# Nanobody recognition of a phage adenine methyltransferase

The target is a phage N-6-adenine-methyltransferase from bacteria, and the sequence shown may be a single domain of it. The site consists mostly of loops, with a short stretch of helix, and mixes prolines and aromatic rings with acidic side chains and exposed backbone.

Target sequence: MQGKRERYWLTPPELYNTLDAEFHFDFDPCPHPQPEGFNSLTIPWGNMNYCNPPFRKTDGNTVGPTAFVRKAIEEQKNGNSTVLIIPAQSYINLLLEAGAELRPAGRTRFLEVDTREPLKGPSPTIIAILRGNE

Starting nanobody: DVQLVESGGGLVQAGGSLGLSCAASGTISRTGLMGWYRQAPGKQREMVATSLPKDSTYYADSAKGRFTISRDNAKNTVYLQMNSLKPEDTAVYYCNYHSLVVSQGSQDYWGQGTQVTVSS

This is the structural model for those sequences.
Amino acid sequence: MQGKRERYWLTPPELYNTLDAEFHFDFDPCPHPQPEGFNSLTIPWGNMNYCNPPFRKTDGNTVGPTAFVRKAIEEQKNGNSTVLIIPAQSYINLLLEAGAELRPAGRTRFLEVDTREPLKGPSPTIIAILRGNE
Amino acid sequence: DVQLVESGGGLVQAGGSLGLSCAASGTISRTGLMGWYRQAPGKQREMVATSLPKDSTYYADSAKGRFTISRDNAKNTVYLQMNSLKPEDTAVYYCNYHSLVVSQGSQDYWGQGTQVTVSS
């Protein structure tokens, strides 16, 4: 996956519903489109968060997946759990040091944000589960 | 599909108080955010207050210290208590519900609005 301007991929219904049935999400810090007046990096998150962040920065925007991964780890220190959808080859050491459980995303084809059609092939993604510290 | 019904608007003198209510019906997500926006004549709509998870709240600077948002999740209802009202608070107040619609991304749902008029 190289250099395209598009950076948001939508979770397909089957994957989201499966995860929600297990985790019962109460907050989505990475909605697309983002609500006016919110920056989820600067507010407290919920008890069980669903976080499918943008997979790279864009021109003139410093917010990429790293900021959300680090915020999720900070929320973990506050007792808040997060299920992250992240690129499979990224953040592994950081997440394992934070105690994450890693699961494959399977053969999931994420949706293009503009067309809402499945991507032509499976995305190399992984599911990371950060359970809140006591 | 979500429908929002606001109530509680009206005319009030400066320094007075007014409480707004918004009931949401339809398919309501646990990740859904409920809040209040307002639009004064000739201005863009702006956020006033948003209910966040774990009873946390987020306010525009103009509302801090004067307005209180609360949410009753069992009733899918959000409230805005407005105190120390000023003529600048005169606007149509809109209830907002923002939530993930699977396969569509996040969606905004809006009420029809309730007029708040603060006389000097």

The nanobody's CDR1 loop lies against target Phe25 to Phe27, CDR2 reaches the region from target Ile43 to Asn47, and CDR3 spans the helix at target Pro13 and Tyr16 and the loop from His32 to Pro35. The structures are computed, so every effect on binding is a prediction rather than a measurement. All mutations are in the nanobody, and each candidate is built from and compared with the current lead, initially the starting design.

## 1. Lys54 to Ser and His98 to Phe

In CDR2, Lys54 rests on target Gly46 and Asn47 and hydrogen-bonds to Asn47 and Asn80. In CDR3, His98 touches target Pro35 and bonds to the Pro33 backbone. With serine and phenylalanine in their places, predicted binding is much weaker. No reliable pose emerges, and this pair cannot show which mutation is responsible.

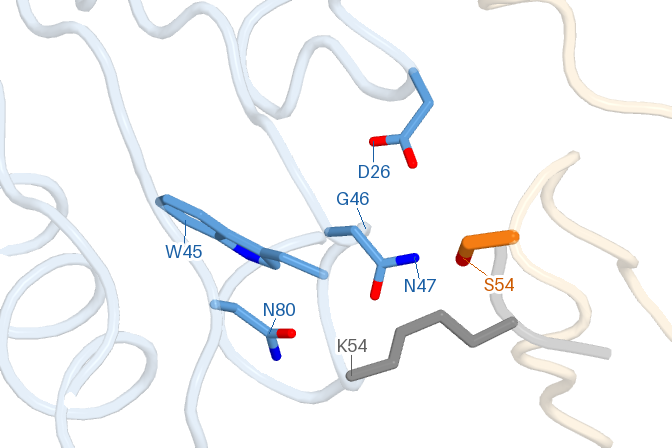
Lys54 to Ser near target Gly46, Asn47 and Asn80, with the old side chain gray, the new one orange and target residues blue. Throughout, dashed lines are the polar contacts of just the one model drawn; the text counts only contacts that most of the models share.

## 2. Leu52 to Pro and Gly105 to Leu

Leu52 of CDR2 lies against target Ile43, while Gly105 of CDR3 grazes target Leu10, His32 and Arg116. The candidate ranks worse, and its placement is uncertain. Adding proline and removing glycine both restrict the backbone, so either loop may be disturbed.

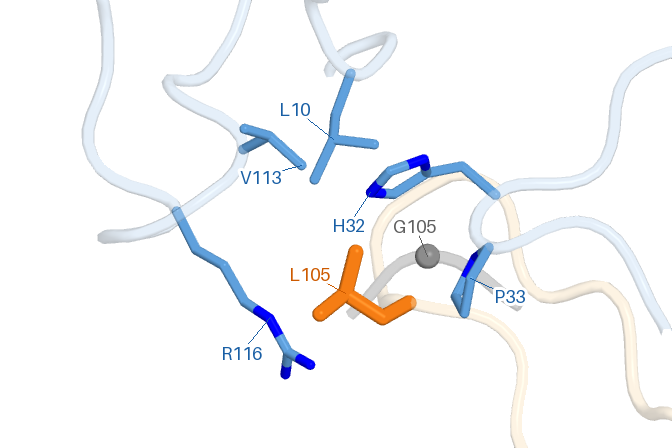
Gly105 to Leu near target Leu10, His32 and Arg116.

## 3. Lys54 to Ser and Val102 to Gly

The lysine beside target Gly46 and Asn47 is shortened again, and Val102 of CDR3 gives up the side chain that meets target Pro13 and Tyr16. The predicted effect is strongly negative. Lost contact in both loops is a plausible cause, though there is no dependable pose to confirm it.

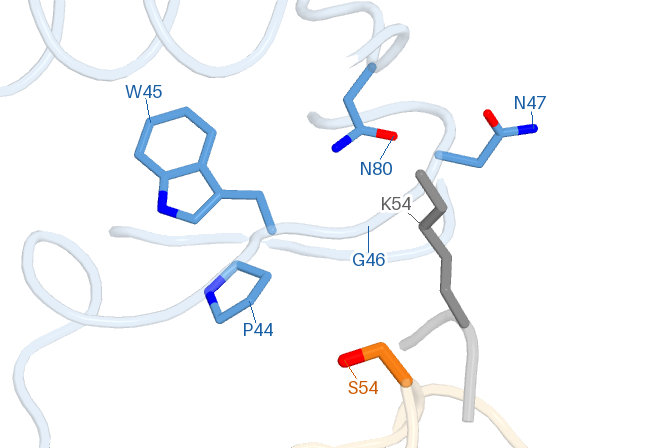
Lys54 to Ser beside target Pro44 to Asn47 and Asn80.

## 4. Ser106 to Asn

Ser106 of CDR3 hydrogen-bonds to the backbone of target His32 through both its own backbone and its hydroxyl. Asparagine makes predicted binding weaker. It holds no lasting contact, although nanobody Val102 now reaches target Thr11. The longer amide probably cannot fit where the chains approach so closely.

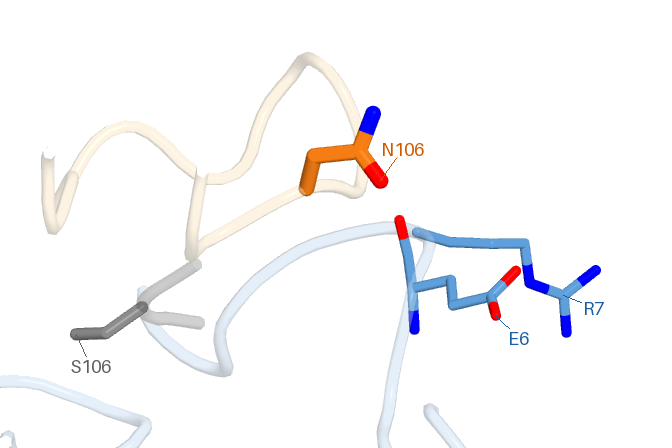
Ser106 to Asn with target Glu6 and Arg7, the old binder superimposed on the new pose.

## 5. Arg30 to Lys and Leu100 to Phe

Arg30 of CDR1 forms a salt bridge with target Asp20, leans on His24 and bonds to the Phe25 backbone. Leu100 of CDR3 touches target Tyr16. This pair ranks worse and cannot be placed with confidence. Lysine keeps the charge but may miss arginine's hydrogen-bond geometry, or phenylalanine may be too bulky.

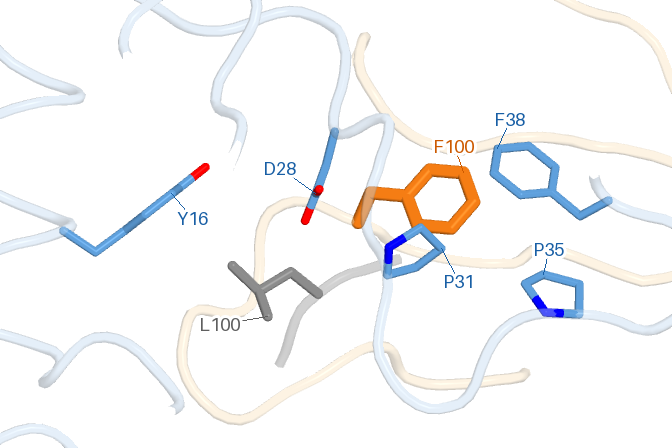
Leu100 to Phe near target Tyr16, Asp28 and Pro31.

## 6. Arg30 to Glu and Thr50 to Asp

Acids replace Arg30, the partner of target Asp20, and Thr50, a CDR2 residue with no stable contact. Predicted binding is much weaker. The pose is unresolved, but repulsion from this acidic site is a likely reason. The starting design remains the current lead.

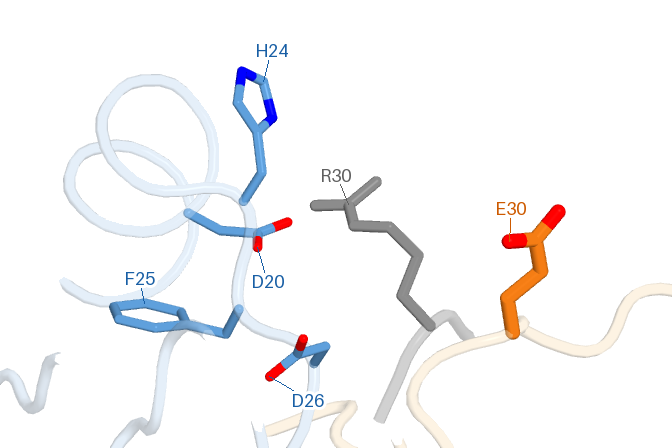
Arg30 to Glu near target Asp20, His24, Phe25 and Asp26.

## 7. His98 to Phe and Leu100 to Ser

His98 contacts target Pro33 and Pro35, and Leu100 sits against target Tyr16. Replacing both has a positive predicted effect, and this candidate becomes the current lead.

Phe98 lies across target Pro31, Gln34 and Pro35, while Ser100 touches and hydrogen-bonds to target Asp28. Nanobody Val102 gains target Thr11, and nanobody Tyr58 loses its bond to target Gly37. Aromatic faces suit proline rings and hydroxyls suit carboxylates, so either mutation may contribute.

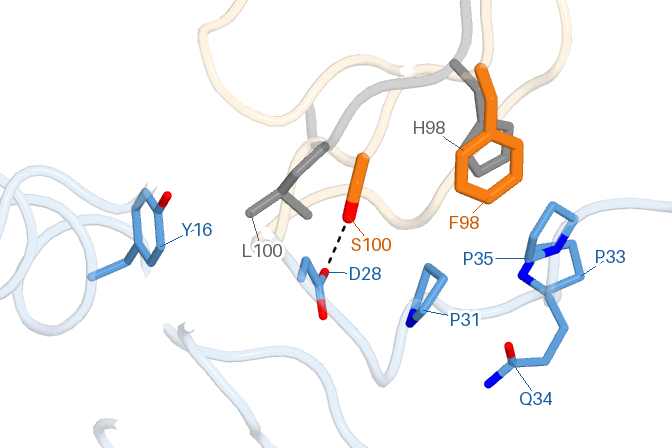
His98 to Phe and Leu100 to Ser with target Tyr16, Asp28, Pro31 and Pro33 to Pro35.

## 8. Phe98 to Gly and Ser100 to Thr

These mutations remove the ring covering target Pro31 and Pro35 and add a methyl group beside the hydroxyl facing target Asp28. The candidate ranks far worse, with no trustworthy pose. Glycine probably leaves a gap, and threonine may add crowding.

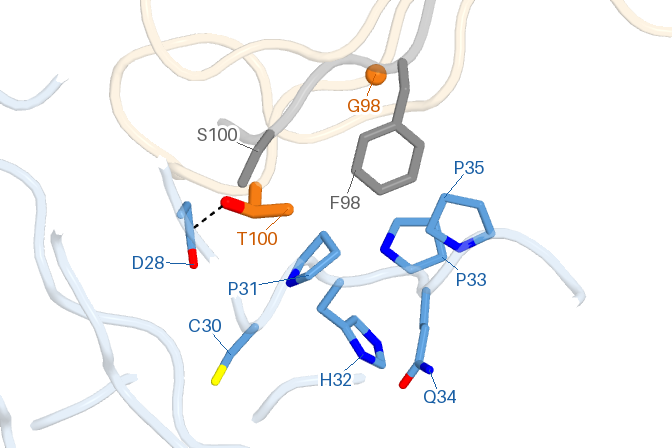
Phe98 to Gly and Ser100 to Thr near target Asp28 and Cys30 to Pro35.

## 9. Thr31 to Ile and Gly105 to Ile

Thr31 of CDR1 lies along target Phe25 to Phe27, and Gly105 skims target Leu10 and His32. With isoleucine at both positions, predicted binding is much weaker. Ile31 keeps the same neighbors, while Ile105 only brushes target Arg116. Nanobody Arg30, Ser100 and Ser106 each lose some contact, suggesting that added bulk displaces the loops.

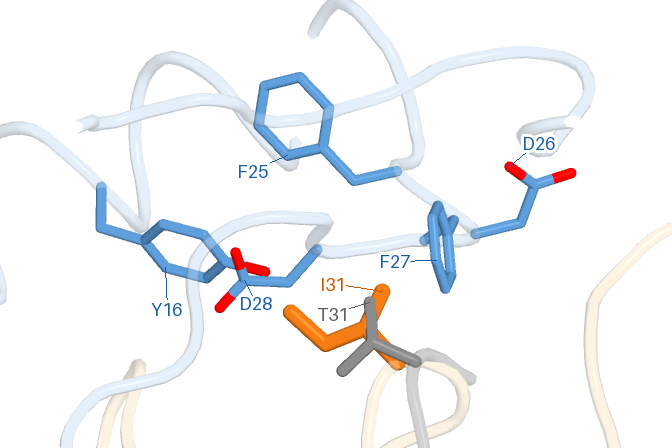
Thr31 to Ile near target Tyr16 and Phe25 to Asp28.

## 10. Lys54 to Ser

In the current lead, Lys54 touches target Gly46 and Asn47 and bonds to Asn80. Made alone, this mutation has a negative predicted effect. Serine scarcely reaches the target. Nanobody Leu52 and Ser56 gain contacts, but Pro53 loses its packing and Arg30 its bond to target Phe25. Lysine's reach appears to matter, which may partly explain candidates 1 and 3.

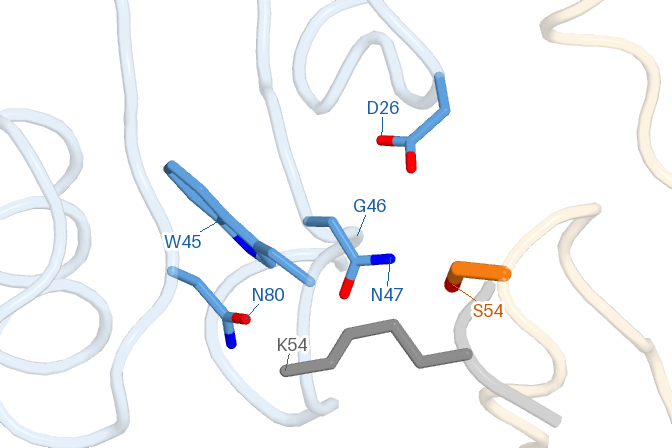
Lys54 to Ser with target Asp26, Trp45 to Asn47 and Asn80.

## 11. Leu52 to Met and Ser106 to Gly

Leu52 contacts target Phe38 and Ile43, and Ser106 bonds to the target backbone at His32 and Pro33. Predicted binding is essentially unchanged, and the current lead stays. Methionine keeps the same hydrophobic partners, while glycine loses the hydroxyl bonds but preserves the backbone pairing with target His32. That pairing may matter more than the hydroxyl, although gains and losses elsewhere could also cancel.

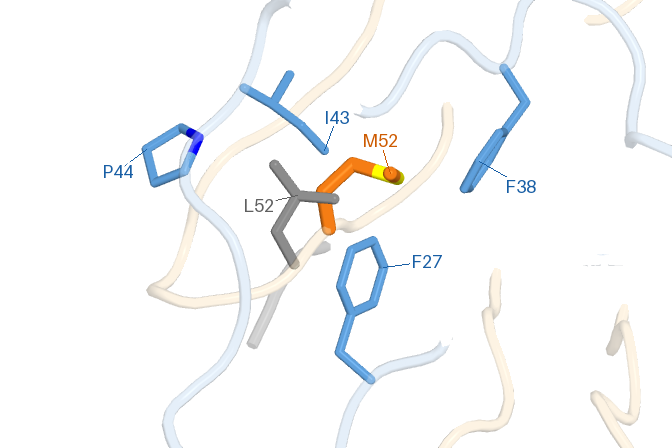
Leu52 to Met among target Phe27, Phe38, Ile43 and Pro44.

## 12. Ser56 to Met and Phe98 to Leu

Ser56 of CDR2 just reaches target Pro44, while Phe98 covers target Pro31, Gln34 and Pro35. The pair ranks far worse. Met56 settles on target Pro44, but Leu98 misses target Gln34, and framework Tyr37 loses its bond to target Glu36. Leucine may be a poor substitute for a flat ring, though methionine could share the blame.

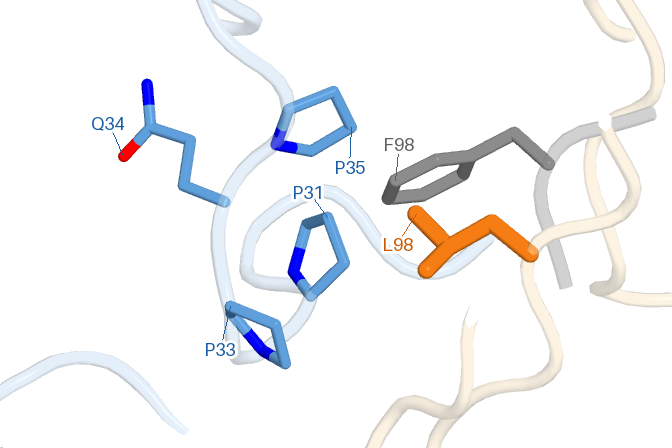
Phe98 to Leu against target Pro31 and Pro33 to Pro35.

## 13. Ser99 to Gln and Gly105 to Pro

Ser99 of CDR3 has no persistent contact, and Gly105 lightly touches target Leu10 and His32. Predicted binding is stronger, and both mutations enter the current lead.

Gln99 still has no steady partner, and Pro105 only skims the surface. Nanobody Ser103 gains a bond to the backbone of target Thr11, while nanobody Gln104 loses one to target Arg116. These contacts do not clearly explain the gain. Proline may hold CDR3 in a useful shape.

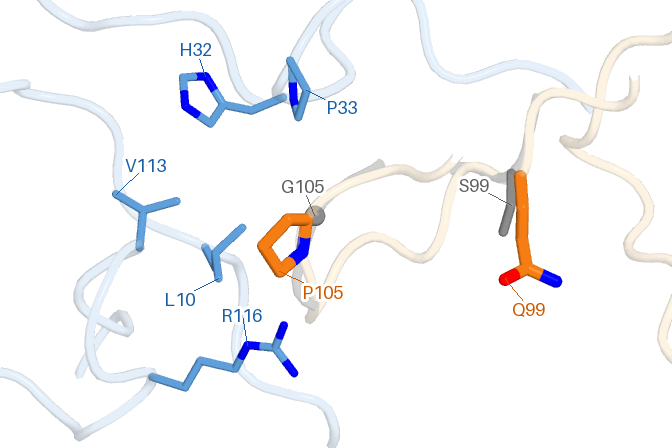
Ser99 to Gln and Gly105 to Pro with target Leu10, His32, Pro33, Val113 and Arg116.

## 14. Ser103 to Trp

Ser103 of CDR3 touches target Pro13 and bonds to the Thr11 backbone. The tryptophan candidate ranks better and becomes the current lead.

The indole spreads over target Pro12, Pro13, Tyr16 and Asn17. Serine's hydrogen bond is gone, but nanobody Val102 now pairs its backbone with that of target Thr11. The gain belongs to this one mutation, probably because a broad ring covers surface at the start of the helix that serine cannot reach.

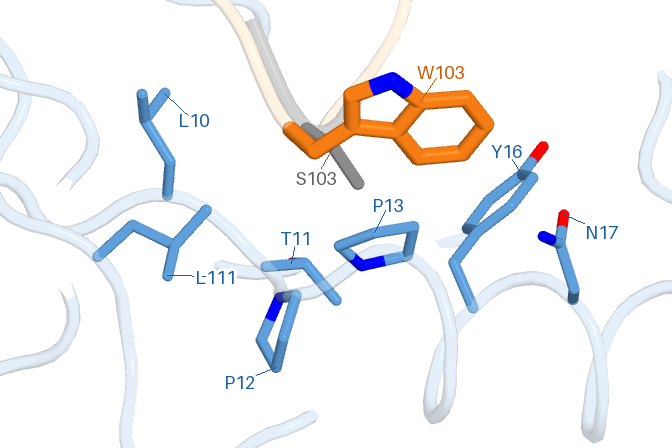
Ser103 to Trp near target Thr11 to Pro13, Tyr16 and Asn17.

## 15. Arg30 to Glu and Leu52 to Phe

One mutation reverses the charge facing target Asp20, and the other enlarges the side chain on target Ile43. The predicted effect is strongly negative, and no reliable pose results. As in candidate 6, charge repulsion is plausible, but the phenylalanine's role cannot be separated.

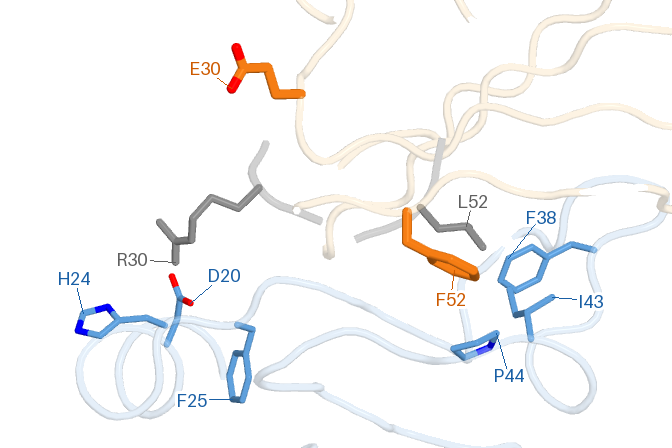
Arg30 to Glu and Leu52 to Phe with target Asp20, His24, Phe38 and Ile43.

## 16. Pro105 to Leu and Ser106 to Ile

Pro105 sits lightly near target His32 and Pro33, whose backbone accepts hydrogen bonds from nanobody Ser106. Predicted binding becomes much weaker. Leu105 grazes only target Arg116, and Ile106 touches target Pro33 without any of serine's bonds. Nanobody Val102 also loses its backbone pairing with target Thr11, so the larger residues probably push CDR3 out of register.

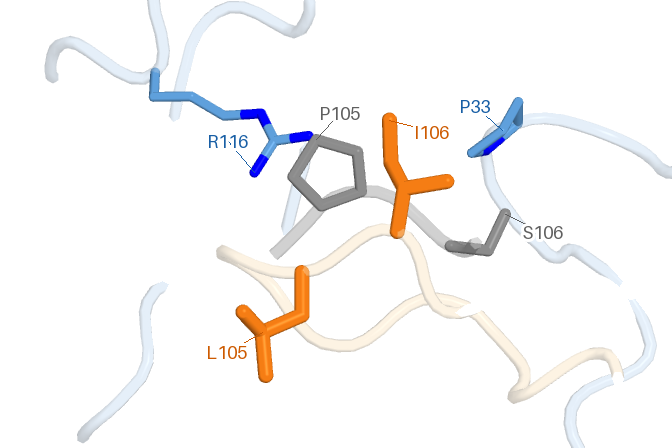
Pro105 to Leu and Ser106 to Ile with target Pro33 and Arg116, the old binder superimposed on the new pose.

## 17. Phe98 to Tyr and Val102 to Gly

Phe98 rests on target Pro31, Gln34 and Pro35, and Val102 nestles against target Thr11, Tyr16 and Tyr50. This candidate ranks worse. Tyr98 bonds to the backbone of target Pro33 but loses Gln34, and Gly102 retains only the backbone pairing with target Thr11. Lost packing at either position may outweigh the new hydrogen bond.

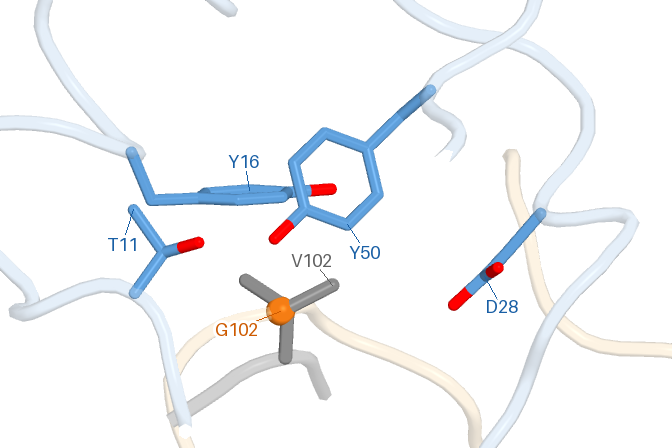
Val102 to Gly near target Thr11, Tyr16, Asp28 and Tyr50.

## 18. Thr50 to Glu and Pro53 to Asn

In CDR2 of the current lead, Thr50 touches target Phe38, and Pro53 meets target Phe27 and Gly46. The predicted effect is strongly negative. Asn53 keeps those neighbors and adds a bond to the backbone of target Pro44, but Glu50 finds no stable partner, and nanobody Tyr37, Lys54 and Tyr58 lose contacts. An acid at position 50 may be unfavorable, as candidate 6 also allows, or CDR2 may need proline's rigidity.

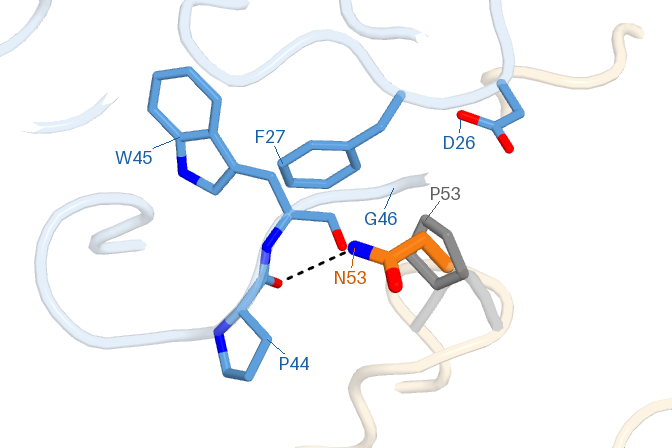
Pro53 to Asn near target Phe27 and Pro44 to Gly46.

## The final design and what the target favors

Candidate 14 is the best design overall. It ranks far better than the start and has a confidently predicted interface. Its mutations all lie in CDR3: His98 to Phe, Ser99 to Gln, Leu100 to Ser, Ser103 to Trp and Gly105 to Pro.

Final nanobody: DVQLVESGGGLVQAGGSLGLSCAASGTISRTGLMGWYRQAPGKQREMVATSLPKDSTYYADSAKGRFTISRDNAKNTVYLQMNSLKPEDTAVYYCNYFQSVVWQPSQDYWGQGTQVTVSS

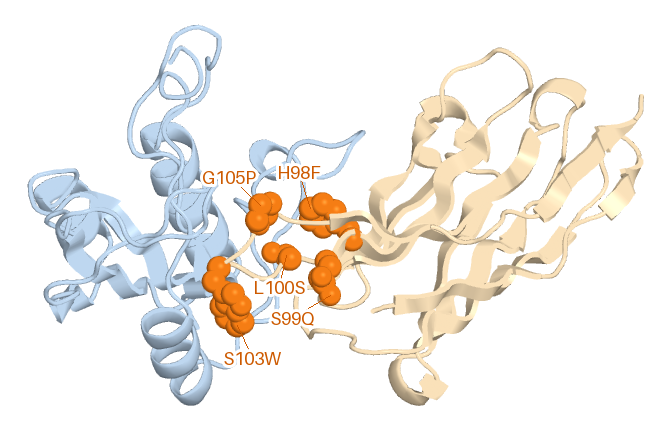
The final complex, with the target pale blue, the nanobody pale orange and side chains that differ from the start as orange spheres.

The predictions favor aromatic rings over the target's proline-rich patches: nanobody Trp103 on target Pro12, Pro13 and Tyr16, and nanobody Phe98 on target Pro31 and Pro35. Between them, they favor a small hydroxyl at position 100 for target Asp28 and a compact hydrophobic residue at 102. Proline suits position 105, and 106 appears to need a residue small enough to pair its backbone with target His32. Among the retained mutations, only Trp103 shows its benefit in isolation.

Elsewhere, the predictions favor keeping Arg30 opposite target Asp20, the long Lys54 reaching target Asn80, and the packing of nanobody Thr31, Leu33, Leu52, Pro53 and Tyr58 around target Phe27, Phe38 and Ile43. They disfavor serine at nanobody position 54 and asparagine at 106. On the less direct evidence of paired mutations, they also disfavor acids at 30 or 50, removing the ring at 98 or the side chain at 102, and bulky aliphatic residues at 105 or 106.